# Minibinder mutations against a ParA family protein

The target was a ParA family protein from Gammaproteobacteria, and the sequence used may cover only one domain. ParA proteins are ATPases best known for partitioning DNA in bacteria. The site combined an exposed helix face, neighbouring strands and a glycine-rich loop.

Target sequence: MKTISIFNNKGGVGKTTLTYHFAHALANLGHRTLVIDLDPQCNLTILGMDEDLIHSIWEAEDAFVEDFDKARLTRNPQQYNDLLSTPRSIHFLLKPTEDGVGDIPSLPPPHELADGLGLIPGRLTMHMYEDKISKLWSEAFQGDPQAIRTITKIRSLAKAYATKHDYEFVIMDTSPSLGALNKVIISTTDGFS

Starting binder, 63 residues: MSDDEKIAEVFQYLADTFNSPDLYRALRVYRRAVREGDDRKIQRAFNEYMEALHEVLEEEARR

Modelled complex:
């Protein structure tokens, strides 16, 4: 499994198209690929998914992205398991780590963009963390424990999905910018332990 | 086939799709870096190809 991060200097539109073409080319050539949409603008999610499906996914998660354990505890186990049997946004998947609570018991299915091409959808509530996400890699480089836990969780999710679904490549579609981001990604890709 | 060689196949596919001299040139640099096995050169050549691809896609969008 190889993790690839894509960015550009001119904003999200060029990055979205770049990610779209690169991911589809990998899958078209028979290399099973997962894309994780980490961009708070959700351009890849919006480009790749039916609007009603996106809305349905986000509505089901509203309470969870506010307070994960509170939302989980207001549901019976069957309701919670049913939720985990459908595609979940990246924010939903990260929220237990963000809240410092117990992780989800199973890995929700990715959304299929095409044969051999999966997507972990973005979510607009990531805009609430836009400053945190854009600084995440810099804060981790400076040793911030919460940033390190978040990066570690993102990489462990990528590995778990790749193992379960036989993905050869995981592409992280992130917000632009900076050499510090690239350095952290390269280090965690080569030396993840 | 290594992951870097799989990426080279993708780069070839995209260069052919857009019939772009810049993508073919960037691909040649990438393949050389892969043959040499120099991880820093491979990463640099990867980034250069992706920048060339970004420029090609922006040109296509203006059509």
């Amino acid at each position: 499994m190889k993790t690839i991060s894509i960015f550009n200097n001119k904003g999200g539109v060029g990055k979205t198209t770049l990610t779209y073409h690169f991911a589809h080319a990998l899958a078209n050539l028979g290399h099973r690929t997962l894309v994780i949409d980490l961009d708070p603008q959700c351009n890849l999610t919006i480009l790749g998914m039916d609007e009603d499906l996106i809305h349905s996914i986000w509505e089901a998660e509203d309470a969870f992205v506010e307070d994960f354990d509170k939302a989980r505890l207001t549901r019976n186990p069957q309701q919670y398991n049913d939720l985990l049997s459908t595609p979940r946004s990246i924010h939903f998947l990260l929220k237990p780590t963000e809240d410092g609570v117990g992780d989800i018991p199973s890995l929700p299915p990715p959304h299929e963009l095409a044969d051999g091409l999966g997507l972990i959808p973005g979510r607009l509530t990531m805009h609430m963390y836009e400053d945190k996400i854009s600084k995440l890699w810099s804060e981790a480089f400076q040793g911030d424990p919460q940033a390190i836990r978040t990066i570690t969780k993102i990489r462990s999710l990528a590995k778990a999905y790749a193992t379960k679904h036989d993905y050869e490549f995981v592409i992280m579609d992130t917000s632009p910018s900076l050499g510090a981001l690239n350095k952290v990604i390269i280090s965690t890709t080569d030396g993840f332990s | 086939m290594s992951d870097d060689e799989k990426i080279a196949e993708v780069f070839q596919y995209l260069a052919d799709t857009f019939n772009s001299p810049d993508l073919y040139r960037a691909l040649r640099v990438y393949r050389r870096a892969v043959r040499e096995g120099d991880d820093r050169k491979i990463q640099r050549a990867f980034n250069e190809y992706m920048e060339a691809l970004h420029e090609v896609l922006e040109e296509e969008a203006r059509r």

Helices 1 and 3 of the binder lay along the target helix spanning T17 to L29. Helix 1 also reached target K2, H31, E168 and F169, while helix 3 reached target I4, I6 and the loop from K10 to G14.

All structures and binding effects described here were computed, not measured. Every mutation was in the binder, and each mutant was built on and compared with the reference, meaning the best design up to that point.

Mutant 1. Y13->M with F18->Q underperformed the starting design in silico. In helix 1, Y13 had rested against target A25 and L29 and hydrogen-bonded to target N28. Methionine kept the nonpolar contacts but lost the bond. Binder F18 had only grazed target H21, and glutamine found no lasting partner. Binder H54 also lost contact with target K10. Removing two aromatic rings may have loosened this edge of the interface, but their effects could not be separated. Neither mutation was kept.

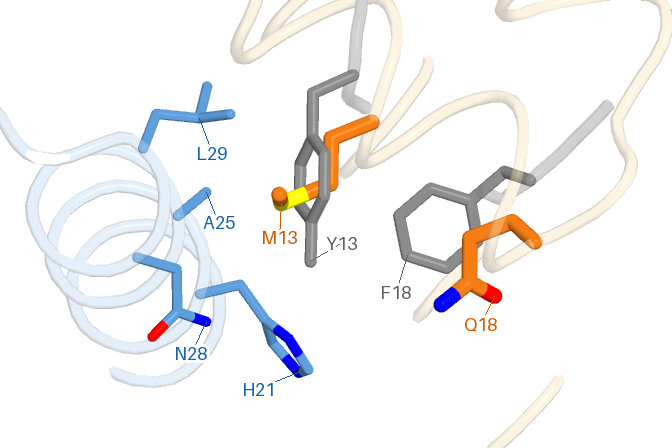
Y13->M and F18->Q beside target H21, A25, N28 and L29, with old side chains in gray, new ones in orange and target residues in blue. Throughout, dashed lines are the polar contacts of just the one model drawn; only those that persist from model to model count as bonds in the text.

Mutant 2. K6->Q with L53->W was predicted to impair binding severely. K6, in helix 1, had lain against target H31 and F169 and formed a salt bridge with target E168. L53, in helix 3, had touched target L18. The mutant could not be placed reliably on the target, so its new contacts were unknown. Glutamine removed a charge and tryptophan added considerable bulk, and either might have been responsible. The reference was unchanged.

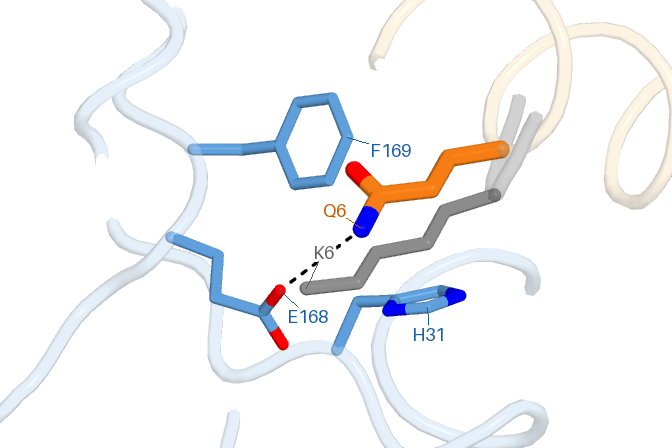
K6->Q with target H31, E168 and F169.

Mutant 3. F18->Y with H54->Q outperformed the reference in silico. Tyrosine kept the ring at position 18 and added a hydroxyl, turning a glancing contact with target H21 into a hydrogen bond. In helix 3, H54 had simply leaned on target K10 and G14, whereas glutamine hydrogen-bonded to target N8 and to the backbone of target G11 and V13. A glycine-rich loop leaves its backbone accessible, which probably suited a flexible amide. Both mutations were carried forward, with their individual contributions unresolved.

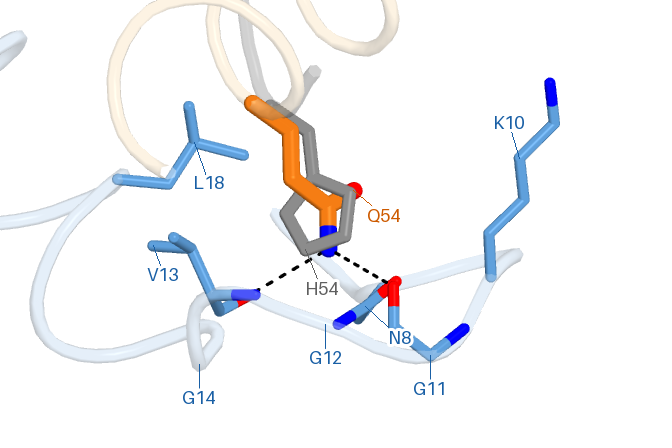
H54->Q with target N8, K10 to G14, and L18.

Mutant 4. D3->Y with E5->D left predicted binding essentially unchanged. At the start of helix 1, D3 had touched target K2 and F169. Tyrosine retained both, reached target M1 and hydrogen-bonded to its backbone, while binder I7 lost contact with target K2. Position 5 had no persistent target partner with either acid. The added contacts brought no net benefit in this pairing, and the mutant was set aside.

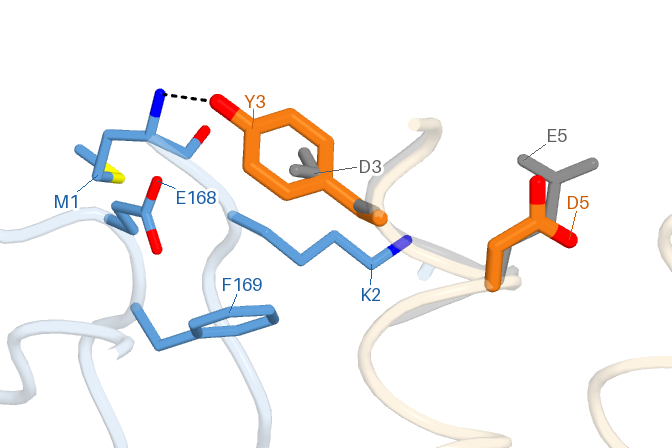
D3->Y and E5->D with target M1, K2, E168 and F169.

Mutant 5. V10->L with Q54->T underperformed badly in silico. V10, in helix 1, had been nestled among target F22, A25, L26 and L29, and Q54 had supplied the hydrogen bonds to target N8 and the loop backbone. No dependable model of the complex emerged. Leucine may have been too large for the space against the target helix, and the short, branched threonine may have been unable to reach the loop. Both were discarded.

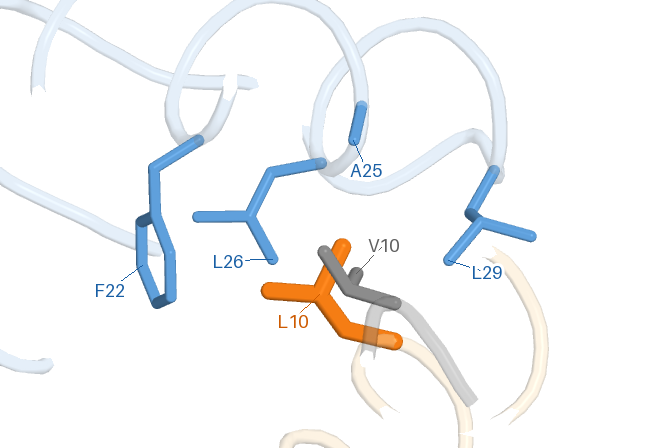
V10->L with target F22, A25, L26 and L29.

Mutant 6. For K6->Q with F46->V, the prediction was a large impairment of binding. The placement of the binder was again too uncertain to read contacts from. F46, in helix 3, had covered target I4 and F22, and valine would fill much less of that hydrophobic patch. K6->Q, which removed the lysine paired with target E168, had now appeared in two poor mutants. That made it suspect, although each time it accompanied another plausible cause. The reference stood.

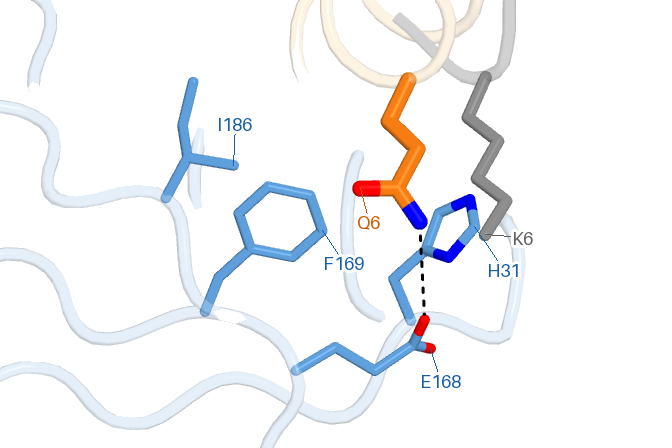
K6->Q with target H31, E168, F169 and I186.

Mutant 7. L14->A with E58->L strongly underperformed the reference in silico. L14, in helix 1, had touched target A25, which alanine no longer reached. E58, in helix 3, had contacted target V13 and hydrogen-bonded to its backbone, and leucine preserved only the nonpolar contact. The bond between binder Y18 and target H21 also disappeared. Trimming L14 may have removed support for that part of helix 1, though the change at 58 could also have contributed. Neither was retained.

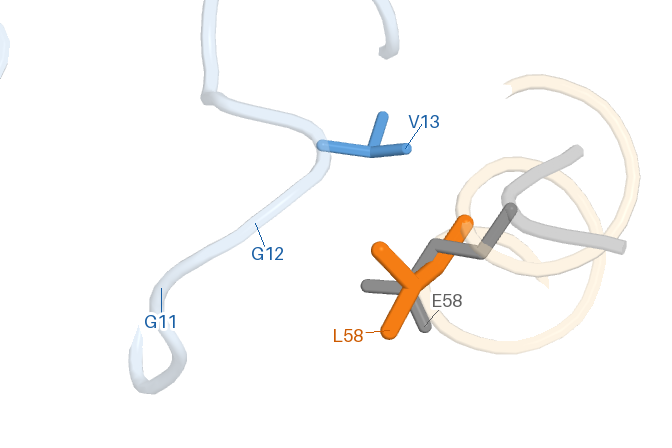
E58->L with target G11, G12 and V13.

Mutant 8. D39->N with L53->K was predicted to impair binding greatly. Position 39, in helix 3, stayed clear of the target in both forms. Lysine at 53 still touched target L18, but put a charged side chain against a hydrophobic one. Binder L57 lost contact with target H21, and a new salt bridge between binder E55 and target K10 did not make up the deficit. L53->K was the likelier cause, although it was not tested alone. The mutant was dropped.

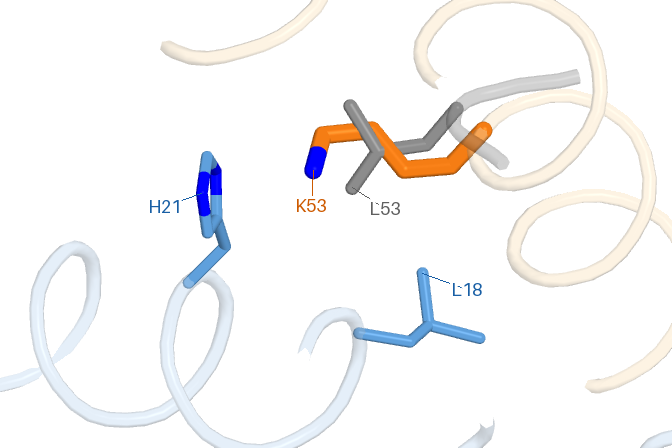
L53->K with target L18 and H21.

Mutant 9. V10->Y with E51->Q also underperformed by a wide margin in silico. E51, in helix 3, had made no sustained target contact, whereas V10 pointed directly at target F22, A25, L26 and L29. The complex could not be modelled with confidence. Together with mutant 5, this suggested that a side chain larger than valine at position 10 pushed the helices apart. The reference remained in place.

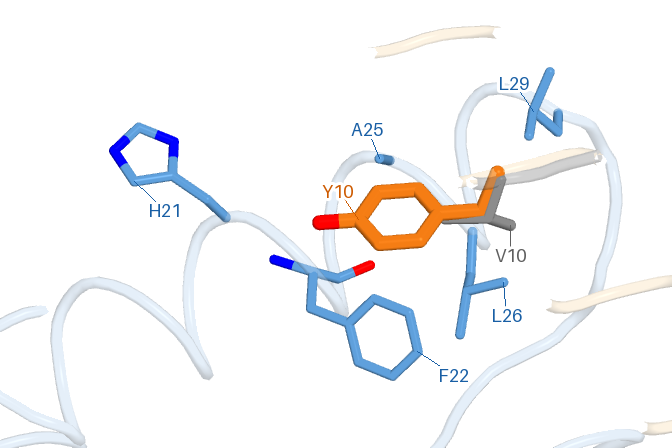
V10->Y with target H21, F22, A25, L26 and L29.

Mutant 10. E9->Q with V10->A was predicted to improve binding. In helix 1, E9 had only brushed target L29 and H31, while glutamine hydrogen-bonded to H31. Alanine at 10 gave up target L29 but stayed against target F22, A25 and L26. A smaller side chain may have let the helices sit more comfortably together, consistent with the results for leucine and tyrosine, though the new hydrogen bond could also have helped. This mutant became the reference.

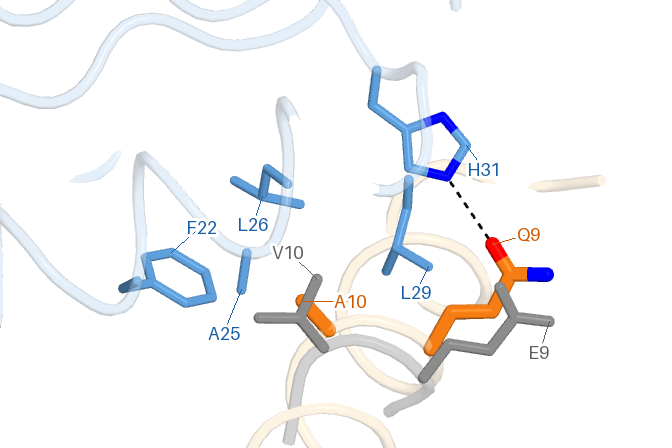
V10->A and E9->Q with target F22, A25, L26, L29 and H31.

Mutant 11. D3->Y with Q54->D outperformed the new reference in silico. Tyrosine again bonded to the backbone of target M1 and touched target M1, K2 and F169, gaining target E168 and giving up target T188. Binder K6 also settled against E168. In this reference, Q54 had bonded to target N8 and touched target L18, without its earlier backbone bonds. Aspartate kept those contacts, pressed against target G12 and hydrogen-bonded to the backbone of target G12, V13 and G14.

Loops of this kind normally cradle phosphate with their backbone NH groups, so a carboxylate was a natural fit. The neutral result with D3->Y in mutant 4 pointed toward aspartate as the main contributor, but the different background left this an inference. Both mutations were carried forward.

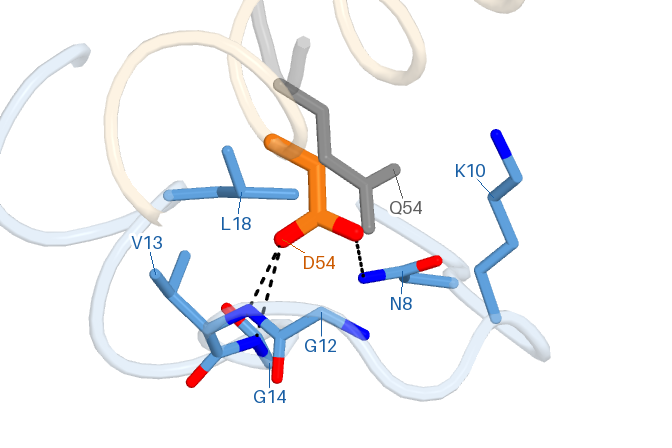
Q54->D with target N8, K10, G12, V13, G14 and L18.

Mutant 12. I7->V with E58->R performed about as well as the reference in silico. In helix 1, valine kept the contacts that I7 had made with target F22 and F169 but lost target I4. Position 58 only skimmed the target loop with either side chain, which probably explained why a charge reversal was tolerated. The mutations were not adopted.

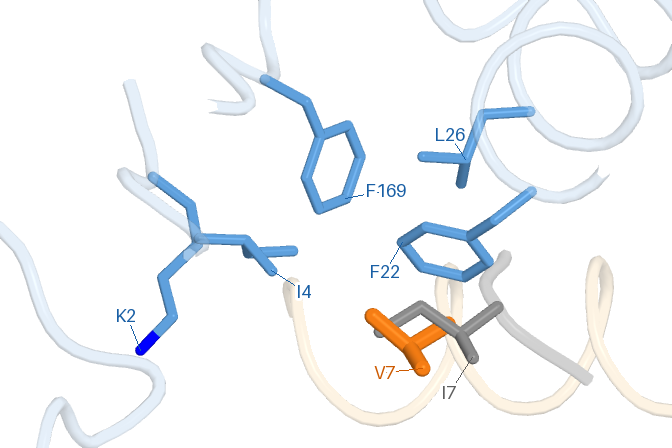
I7->V with target K2, I4, F22, L26 and F169.

Mutant 13. Y13->W with F46->W had little predicted effect on binding. Tryptophan at 13 covered target A25, N28 and L29 as tyrosine had, without the hydrogen bond to N28, so that bond appeared dispensable. Tryptophan at 46 kept target I4, I6 and F22 and added target F192. Binder I7 and I42 also reached F192, and binder L14 reached F22. Meanwhile, binder I7 lost target I4, and binder K6 lay less closely against target E168. The larger rings were accommodated without net gain and were not kept.

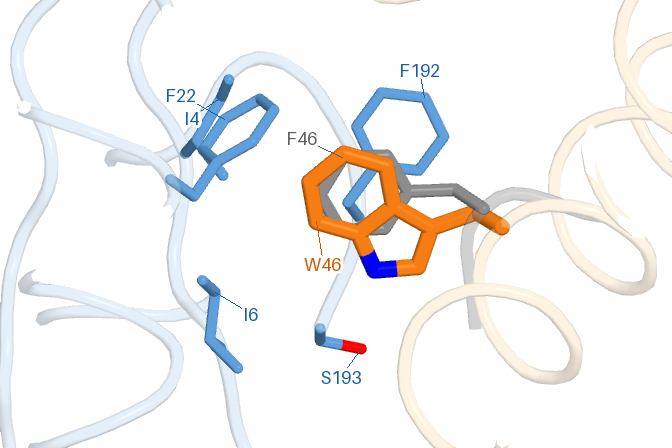
F46->W with target I4, I6, F22, F192 and S193.

Mutant 14. K6->M with E58->D matched the reference, more or less, in silico. Methionine lay against target H31, E168 and F169 as lysine had, but could not form the salt bridge. Aspartate at 58 turned a marginal contact into a steadier one with target G12. Unless the two changes offset each other, the long nonpolar stretch at position 6 seemed to matter more than its charge, a property the more polar glutamine lacked. The reference was retained.

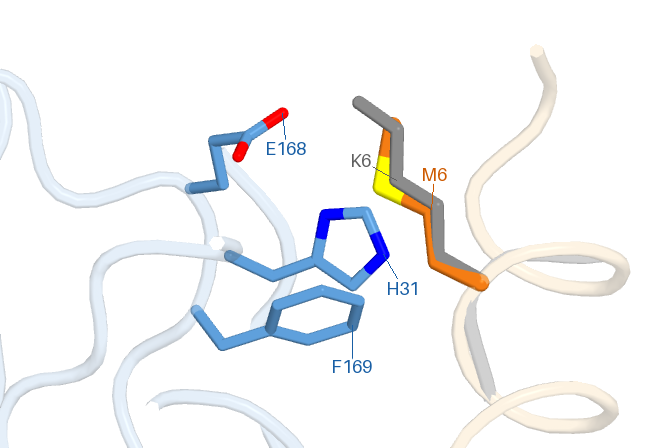
K6->M with target H31, E168 and F169.

Mutant 15. Q9->E with Y13->H was predicted neither to improve nor to impair binding appreciably. Glutamate at 9 kept the hydrogen bond to target H31, so that bond did not require an amide. Histidine at 13 still touched target A25 and bonded to target N28, but no longer reached target L29. Binder I7, I42 and Q43 gained contact with target F192. Neither mutation was carried forward.

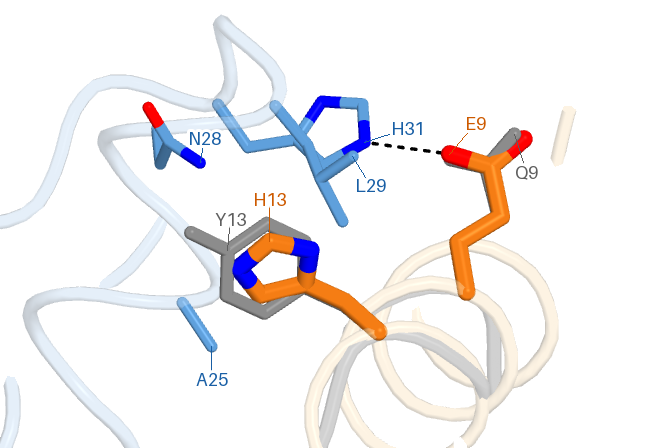
Y13->H and Q9->E with target A25, N28, L29 and H31.

The best design overall was mutant 11, which differed from the start by D3->Y, E9->Q, V10->A, F18->Y and H54->D. It far outperformed the starting design in silico, and its interface was predicted with confidence.

Final binder: MSYDEKIAQAFQYLADTYNSPDLYRALRVYRRAVREGDDRKIQRAFNEYMEALDEVLEEEARR

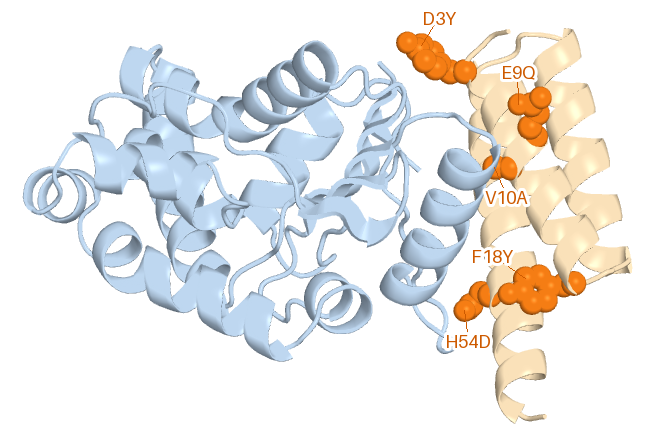
The whole final complex, with the target in pale blue, the binder in pale orange and the side chains that differ from the start as orange spheres.

Although mutations were only tested in pairs, the predictions favored a close hydrophobic fit around target F22 with a polar anchor in the glycine-rich loop. That meant alanine at binder position 10, surrounded by nonpolar I7, F11 and L14, a large aromatic at 46, and M50, L53 and L57 along helix 3. The preferred anchor was aspartate at 54, facing target N8 and the backbone of G12 to G14.

At the edges, the predictions favored tyrosine at 18 for target H21, a hydrogen-bonding side chain at 9 for target H31, an aromatic ring at 13, and lysine or methionine at 6. The best design also kept Y3 against the target's N-terminus and D4 paired with target K2, while position 58 accepted either charge. The changes to avoid, on these predictions, were enlarging position 10, shrinking 14 or 46, and placing lysine or tryptophan at 53. Glutamine at 6, threonine at 54 and leucine at 58 also appeared only in mutants with much weaker predicted binding.